# A nanobody against a DUF4926 domain protein

The target was a DUF4926 domain-containing protein from Micrococcales: MADLQRGDEVIAVQDISVGIFSSVPKGTRGVVTDTSGFFTTQYTVSFENGQKAENVDGNAIRAI

The starting nanobody (VHH) was: QVQLVESGGGLVQAGGSLRLSCAASGATISTFTMTWFRQAPGKEREFVAAVMVSTGFITYLPSVKGRFTISRDNAKNTVYLQMSSLKPEDTAVYYCGGRDPAEPYENGRYRYWGQGTQVTVSS

Predicted starting complex, target first:
């Protein structure tokens, strides 16, 4: 399983919640804009639907 | 072998403008996702802007949105970053990067990076 890096184009492989009224649907494409996490890697992704998702787990996205 | 070469950096006063260029050779970058990153002394490399090949979607770091514009000139095989309303906190080495989405991700490294160009914004 390859590690995701900033600049990688990705696709959501599940719905990703970004607020109580907002989500990124499965299948939406985006760009990894940041990586973080001292215990597990978390990702920030800017998605095509205009949503910015923070603290995204690597299992929720896949490189394309 | 793909080469990305940044240019256009320099010293500029706050409020000023610069246009960075990323000229590519060895591949046609019209099919790449192209990005700009920057790294200031003592800080981690920071995403600045990207243009995705799949839809032409453009996204920016929030602190530069409205001030910076990424664009692509396919005839010149070049990506630009137009920077305006520059601030001292924009001081950094700016790098362009490219990824050909047709290359298999699991073959390890397949992203291309330039050498960087220094942007210094004085107050």
């Amino acid at each position: 399983m390859a590690d995701l890096q900033r600049g990688d184009e990705v696709i959501a492989v599940q719905d990703i919640s970004v607020g109580i009224f907002s989500s990124v649907p499965k299948g939406t494409r985006g760009v990894v804009t940041d990586t973080s996490g001292f215990f597990t890697t978390q990702y920030t992704v800017s998605f095509e639907n205009g949503q910015k998702a923070e603290n995204v787990d690597g299992n929720a996205i896949r490189a394309i | 072998q793909v080469q990305l070469v940044e240019s256009g950096g320099g010293l500029v006063q706050a409020g000023g403008s610069l246009r960075l260029s990323c000229a590519a050779s060895g591949a046609t970058i019209s099919t790449f996702t192209m990005t700009w990153f920057r790294q200031a002394p003592g800080k981690e490399r920071e995403f600045v802007a990207a243009v995705m090949v799949s839809t032409g979607f453009i996204t920016y770091l929030p602190s530069v949105k409205g001030r910076f514009t990424i664009s692509r000139d396919n005839a010149k095989n070049t990506v630009y970053l137009q920077m305006s309303s520059l601030k001292p906190e924009d001081t950094a080495v700016y790098y362009c990067g490219g990824r050909d989405p047709a290359e298999p991700y699991e073959n390890g490294r397949y992203r291309y990076w330039g050498q960087g160009t220094q942007v210094t914004v004085s107050s």

The site on the target comprised strand residues G7 to E9, R29 to D34, S46, F47 and A63, with loop residues Q5, R6, E48 and I64. Numbering is sequential along each chain and follows no antibody scheme. All structures and outcomes here were computed, and none was tested in the laboratory.

## The CDR2 and CDR3 loops

Round 1 made F57K in the binder's CDR2, and the variant scored below the starting design. Neither sequence could be placed reliably on the target, so no contacts explained this exchange of an aromatic ring for a positive charge.

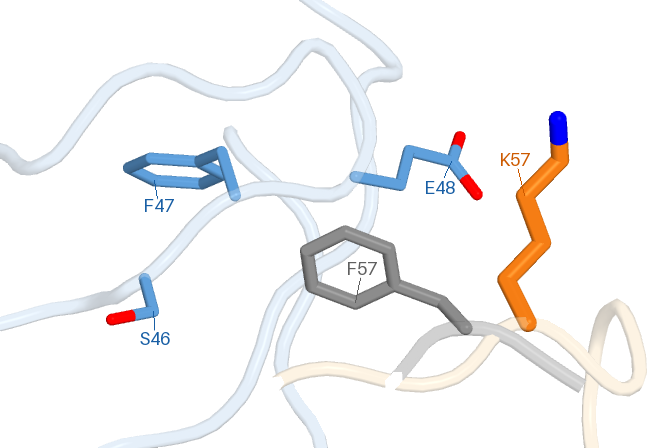
Binder F57K near target S46, F47 and E48, with the old side chain gray, the new one orange and target residues blue. Dashes in these pictures mark polar contacts in a single prediction; the discussion ignores those that don't recur across predictions.

Round 2 combined I58T in CDR2 with E106S in CDR3, and the pair was predicted to bind better. The nanobody now had a defined pose, in which its S106 hydrogen-bonded to the backbone of target I64 and its T58 made no persistent contact. Removing a negative charge near an acidic target may have helped, but neither substitution was tested alone. Both were carried forward.

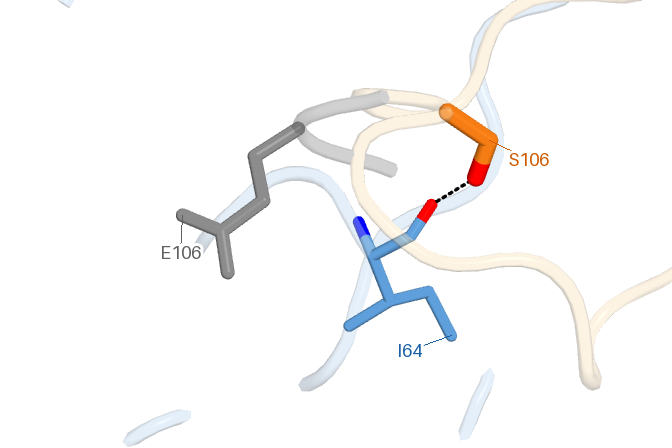
Binder E106S near target I64, with the old binder overlaid on the new pose.

## Around target G7, D8 and E9

In round 3, Y110E in CDR3 was disfavored by the calculation relative to the new best design. The tyrosine had rested against target G7 and hydrogen-bonded to its backbone, whereas the variant had no reliable pose. Glycine leaves the backbone exposed, which probably suited a flat ring better than a carboxylate.

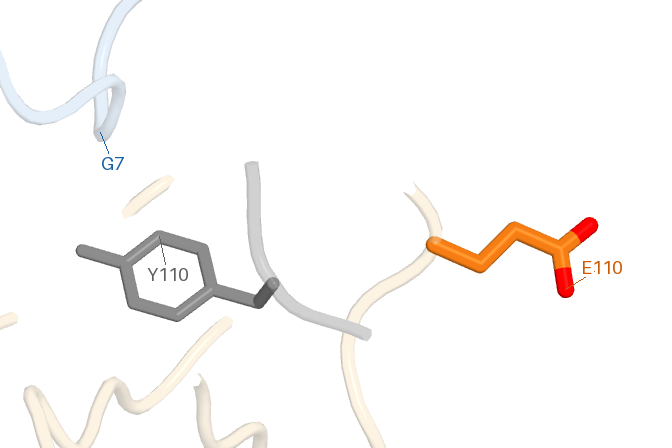
Binder Y110E near target G7, overlaid on the earlier pose.

Round 4 paired T33W in CDR1 with R109Y in CDR3, and the result was expected to be a much weaker binder. Binder T33 had hydrogen-bonded to target E9. Binder R109 had formed a salt bridge with target D8, lain against Q5 and D8, and hydrogen-bonded to the backbone of D3. The variant could not be placed with confidence, and either the added bulk or the lost charge could have been responsible.

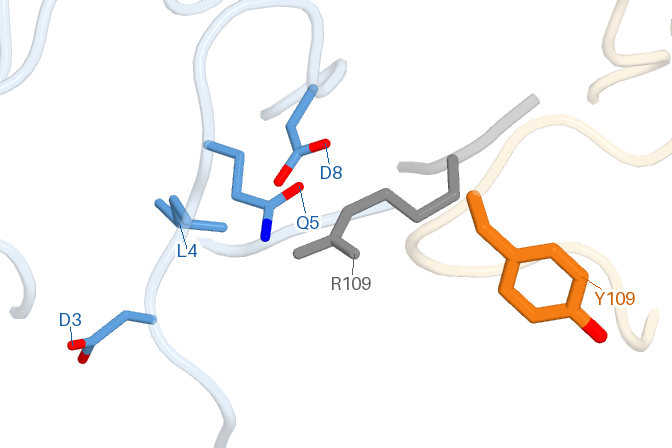
Binder R109Y near target D3, L4, Q5 and D8, overlaid on the earlier pose.

Round 5 tried M52D in CDR2 with R109Q, which scored far below the best design so far. Binder M52 had lain across target E9, R29 and G30. Aspartate offered a shorter, negative side chain near E9, while glutamine could not form a salt bridge with target D8. The pose became uncertain, and the two effects could not be separated.

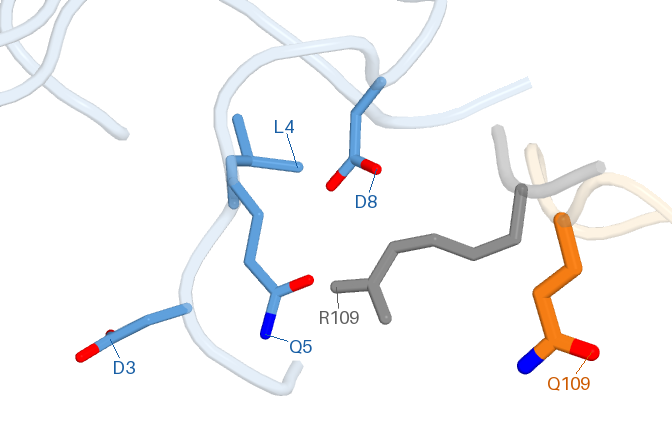
Binder R109Q near target D3, L4, Q5 and D8, overlaid on the earlier pose.

In round 6, T33I/N107G was predicted to bind much worse. Isoleucine lacked the hydroxyl that binder T33 could offer target E9. Binder N107, in CDR3, had only grazed target A63 and I64, although glycine there might have loosened the loop. Either change could have accounted for the absence of a clear pose.

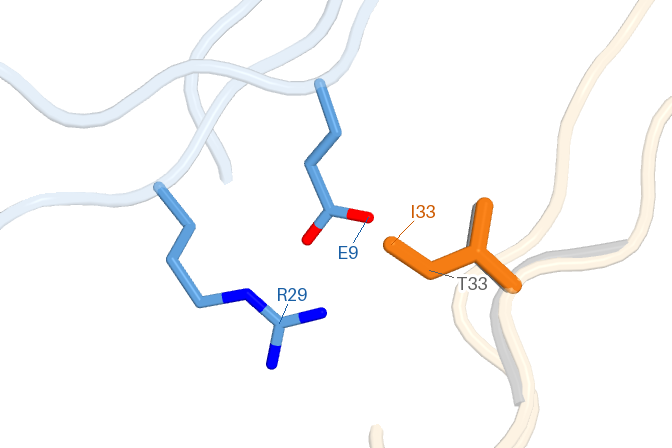
Binder T33I near target E9 and R29, overlaid on the earlier pose.

Round 7 introduced R109I/Y110G, which scored below the best design so far. It removed both the charge that paired with target D8 and the ring that covered target G7, and no dependable pose remained. The substitutions of rounds 3 to 7 were all discarded.

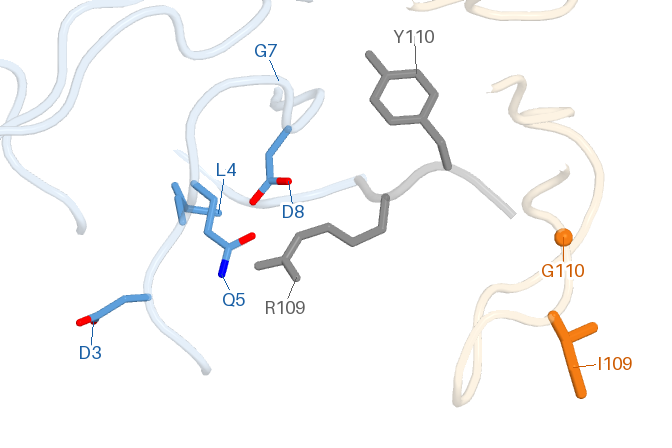
Binder R109I/Y110G near target D3, Q5, G7 and D8, overlaid on the earlier pose.

## The acidic residues E48 and D8 of the target

Round 8 made T55H in CDR2, and the calculation favored it. The threonine had only brushed target E48, whereas histidine formed a hydrogen bond with it. The longer side chain apparently brought a donor within reach of the carboxylate. H55 was kept.

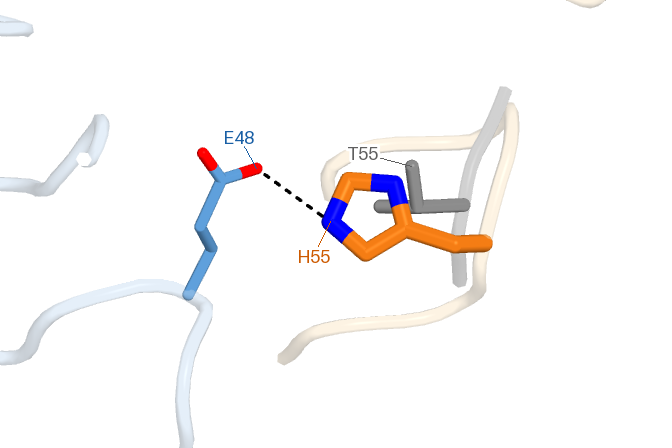
Binder T55H near target E48.

In round 9, R109K was expected to give a stronger binder. Arginine had lain against target Q5 and D8, with a salt bridge to D8. Lysine retained the salt bridge and the packing on D8, but not the packing on Q5. Preserving the charge plausibly preserved the interaction, though the contacts did not explain the improvement. K109 was carried forward.

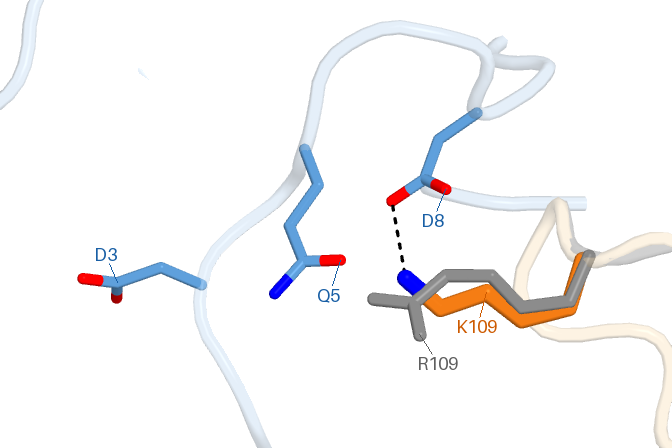
Binder R109K near target D3, Q5 and D8.

## Across the CDR2 and CDR3 surfaces

Round 10 tested F57M, which was strongly disfavored by the calculation. The binder's phenylalanine had spanned target S46, F47 and E48, but methionine reached only E48. Binder M52 gained a contact with target V31, yet two hydrogen bonds disappeared: binder T33 to target R29, and binder H55 to target E48. The broad, rigid ring may therefore have helped to position other contacts.

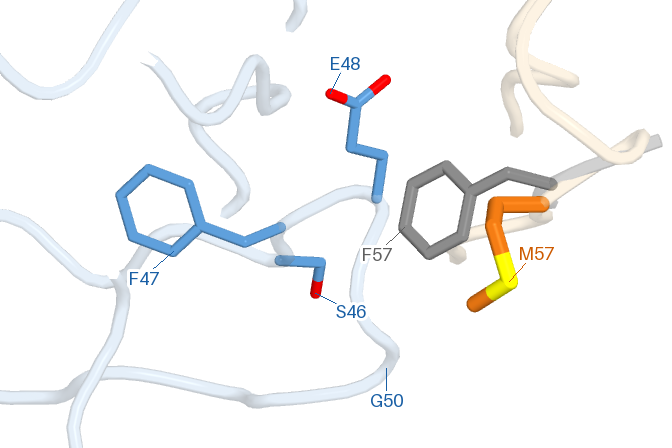
Binder F57M near target S46, F47, E48 and G50.

Round 11 combined R99N/N107R in CDR3 and scored far below the best design so far. Binder R99 had packed against target E9, formed a salt bridge with it and hydrogen-bonded to the backbone of target I64. Asparagine made hydrogen bonds to both partners but lost the packing and the salt bridge. Binder R107, like N107, scarcely met target A63 and I64. The hydrogen bonds from binder T33 to target R29 and binder S106 to target I64 also vanished. Losing the charge pair was a plausible cause, although it was not isolated.

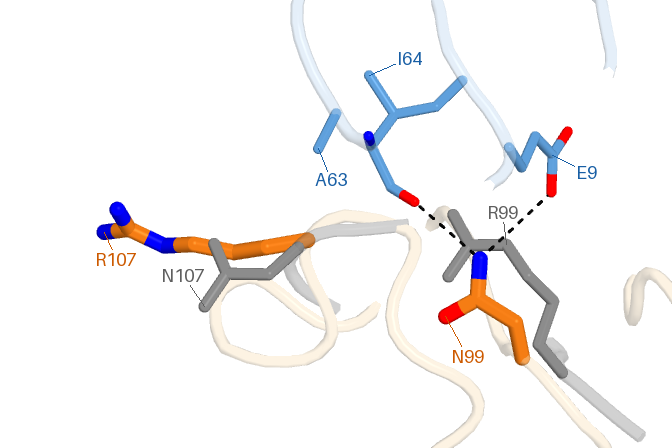
Binder R99N/N107R near target E9, A63 and I64.

In round 12, S106A/G108L in CDR3 was predicted to bind much worse. Binder S106 had hydrogen-bonded to the backbone of target I64, and binder G108 had made a backbone-to-backbone hydrogen bond with target E9. The variant had no settled pose. Alanine removed a hydroxyl and leucine may have obstructed the close approach of the two backbones, but their shares were unknown.

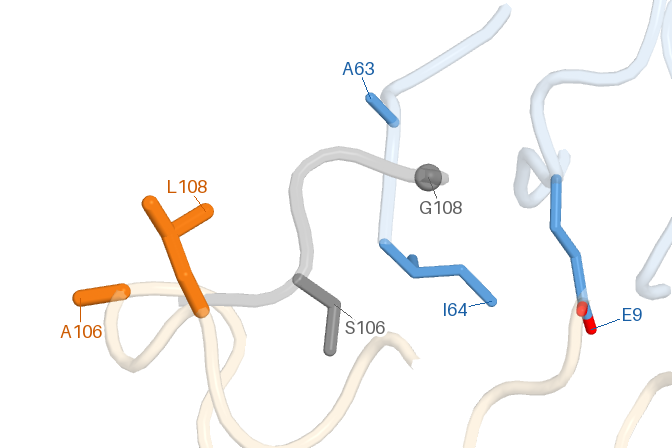
Binder S106A/G108L near target E9, A63 and I64, overlaid on the earlier pose.

Round 13 made M52R, giving what was expected to be a much weaker binder. The methionine had fitted against target E9, R29, G30 and E48, and with arginine the pose became unreliable. Despite the two glutamates, this patch seemed to prefer an uncharged side chain, perhaps because a charge was costly to bury there. That reading also fitted M52D in round 5.

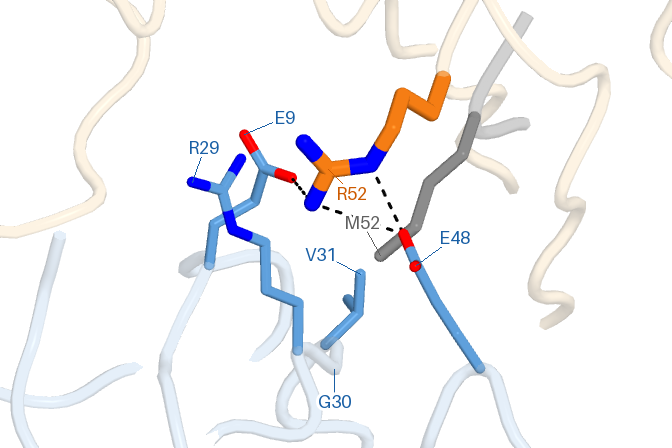
Binder M52R near target E9, R29, G30, V31 and E48.

In round 14, K109Q scored far below the best design so far. Lysine had packed against target D8 and formed a salt bridge with it, whereas glutamine hardly reached it. This single substitution supported what rounds 4, 5 and 7 had only suggested: binder position 109 needed a positive charge.

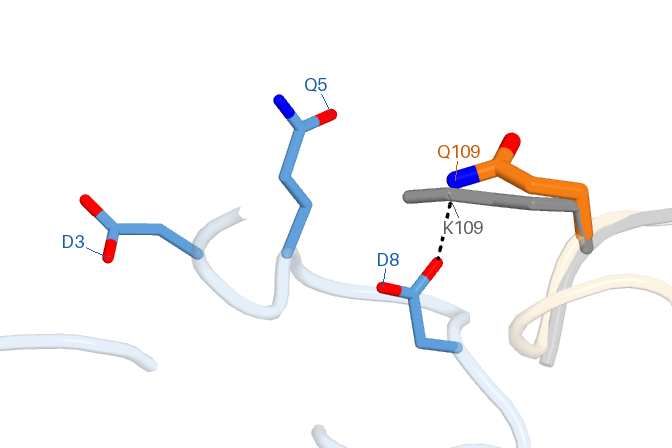
Binder K109Q near target D3, Q5 and D8.

Round 15 tried K109R/Y110K, and the calculation strongly disfavored it. Without a trustworthy pose, neither the salt bridge to target D8 nor the contacts with target G7 could be confirmed. The round 8 design had a defined pose and differed from this variant only at position 110, which pointed to the loss of the tyrosine. Nothing from rounds 10 to 15 was retained.

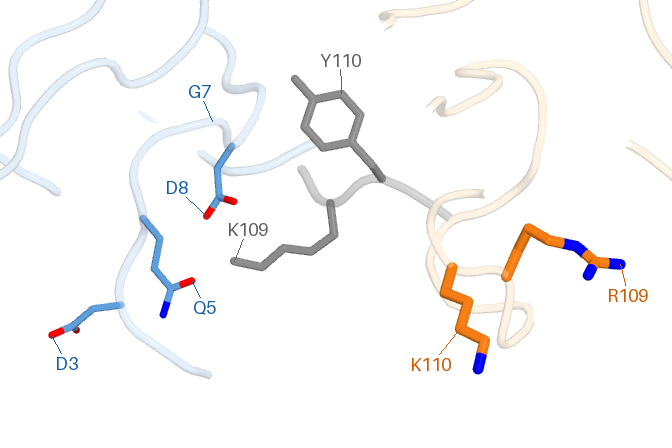
Binder K109R/Y110K near target D3, Q5, G7 and D8, overlaid on the earlier pose.

Round 16 made T59A in CDR2, which was predicted to bind better. The threonine had touched target V31, T33 and S46 and hydrogen-bonded to S46, while alanine touched only V31. However, the binder's framework residue F47 gained a contact with target T33. The smaller side chain may have let the surfaces settle together, outweighing the lost hydrogen bond. A59 was kept.

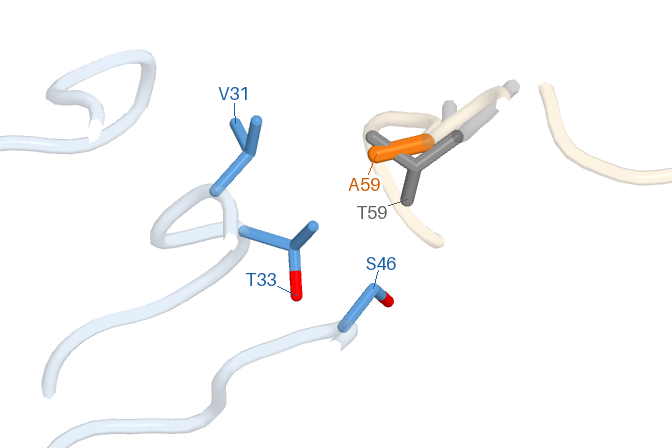
Binder T59A near target V31, T33 and S46.

## The assembled interface

The best design overall carried T55H/I58T/T59A/E106S/R109K. It scored far above the starting nanobody, and its interface was predicted with confidence.

Its sequence was: QVQLVESGGGLVQAGGSLRLSCAASGATISTFTMTWFRQAPGKEREFVAAVMVSHGFTAYLPSVKGRFTISRDNAKNTVYLQMSSLKPEDTAVYYCGGRDPAEPYSNGKYRYWGQGTQVTVSS

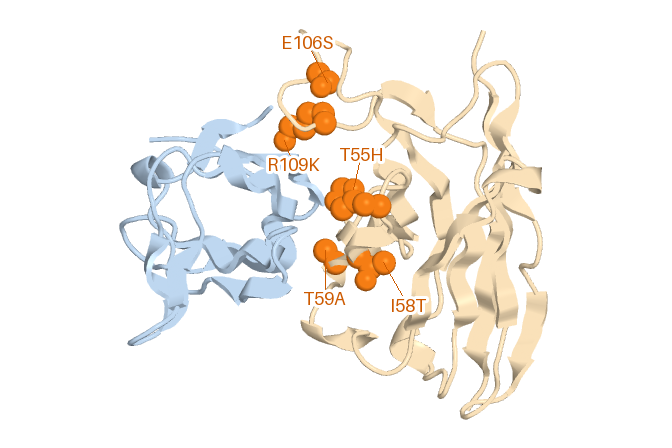
The final complex, with the target pale blue, the binder pale orange and side chains that differ from the start shown as orange spheres.

The predictions favored specific partners for the target's acidic residues. Target D8 called for a positive charge at binder position 109, with lysine ahead of arginine, and target E48 for a donor such as binder H55. Target E9 was held by a salt bridge from binder R99, a hydrogen bond from binder T33 and a backbone bond from binder G108. Those three positions were changed only in paired substitutions, so their individual requirements were less certain.

For packing, the predictions favored binder Y110 over target G7, binder F57 across target S46 to E48, binder M52 against target E9, R29 and G30, and a small residue at binder position 59 beside target V31. The framework contributed too, although it was never varied: binder E46 formed a salt bridge with target R6, and binder F47 lay against target R6, G7, V31 and T33.

The changes to avoid, according to the calculations, were neutralizing binder position 109, giving up the ring at 57 or 110, and placing a charge at 52. Although the site was acidic, added positive charge was no general remedy: lysine at 110 and arginine at 52 were both disfavored.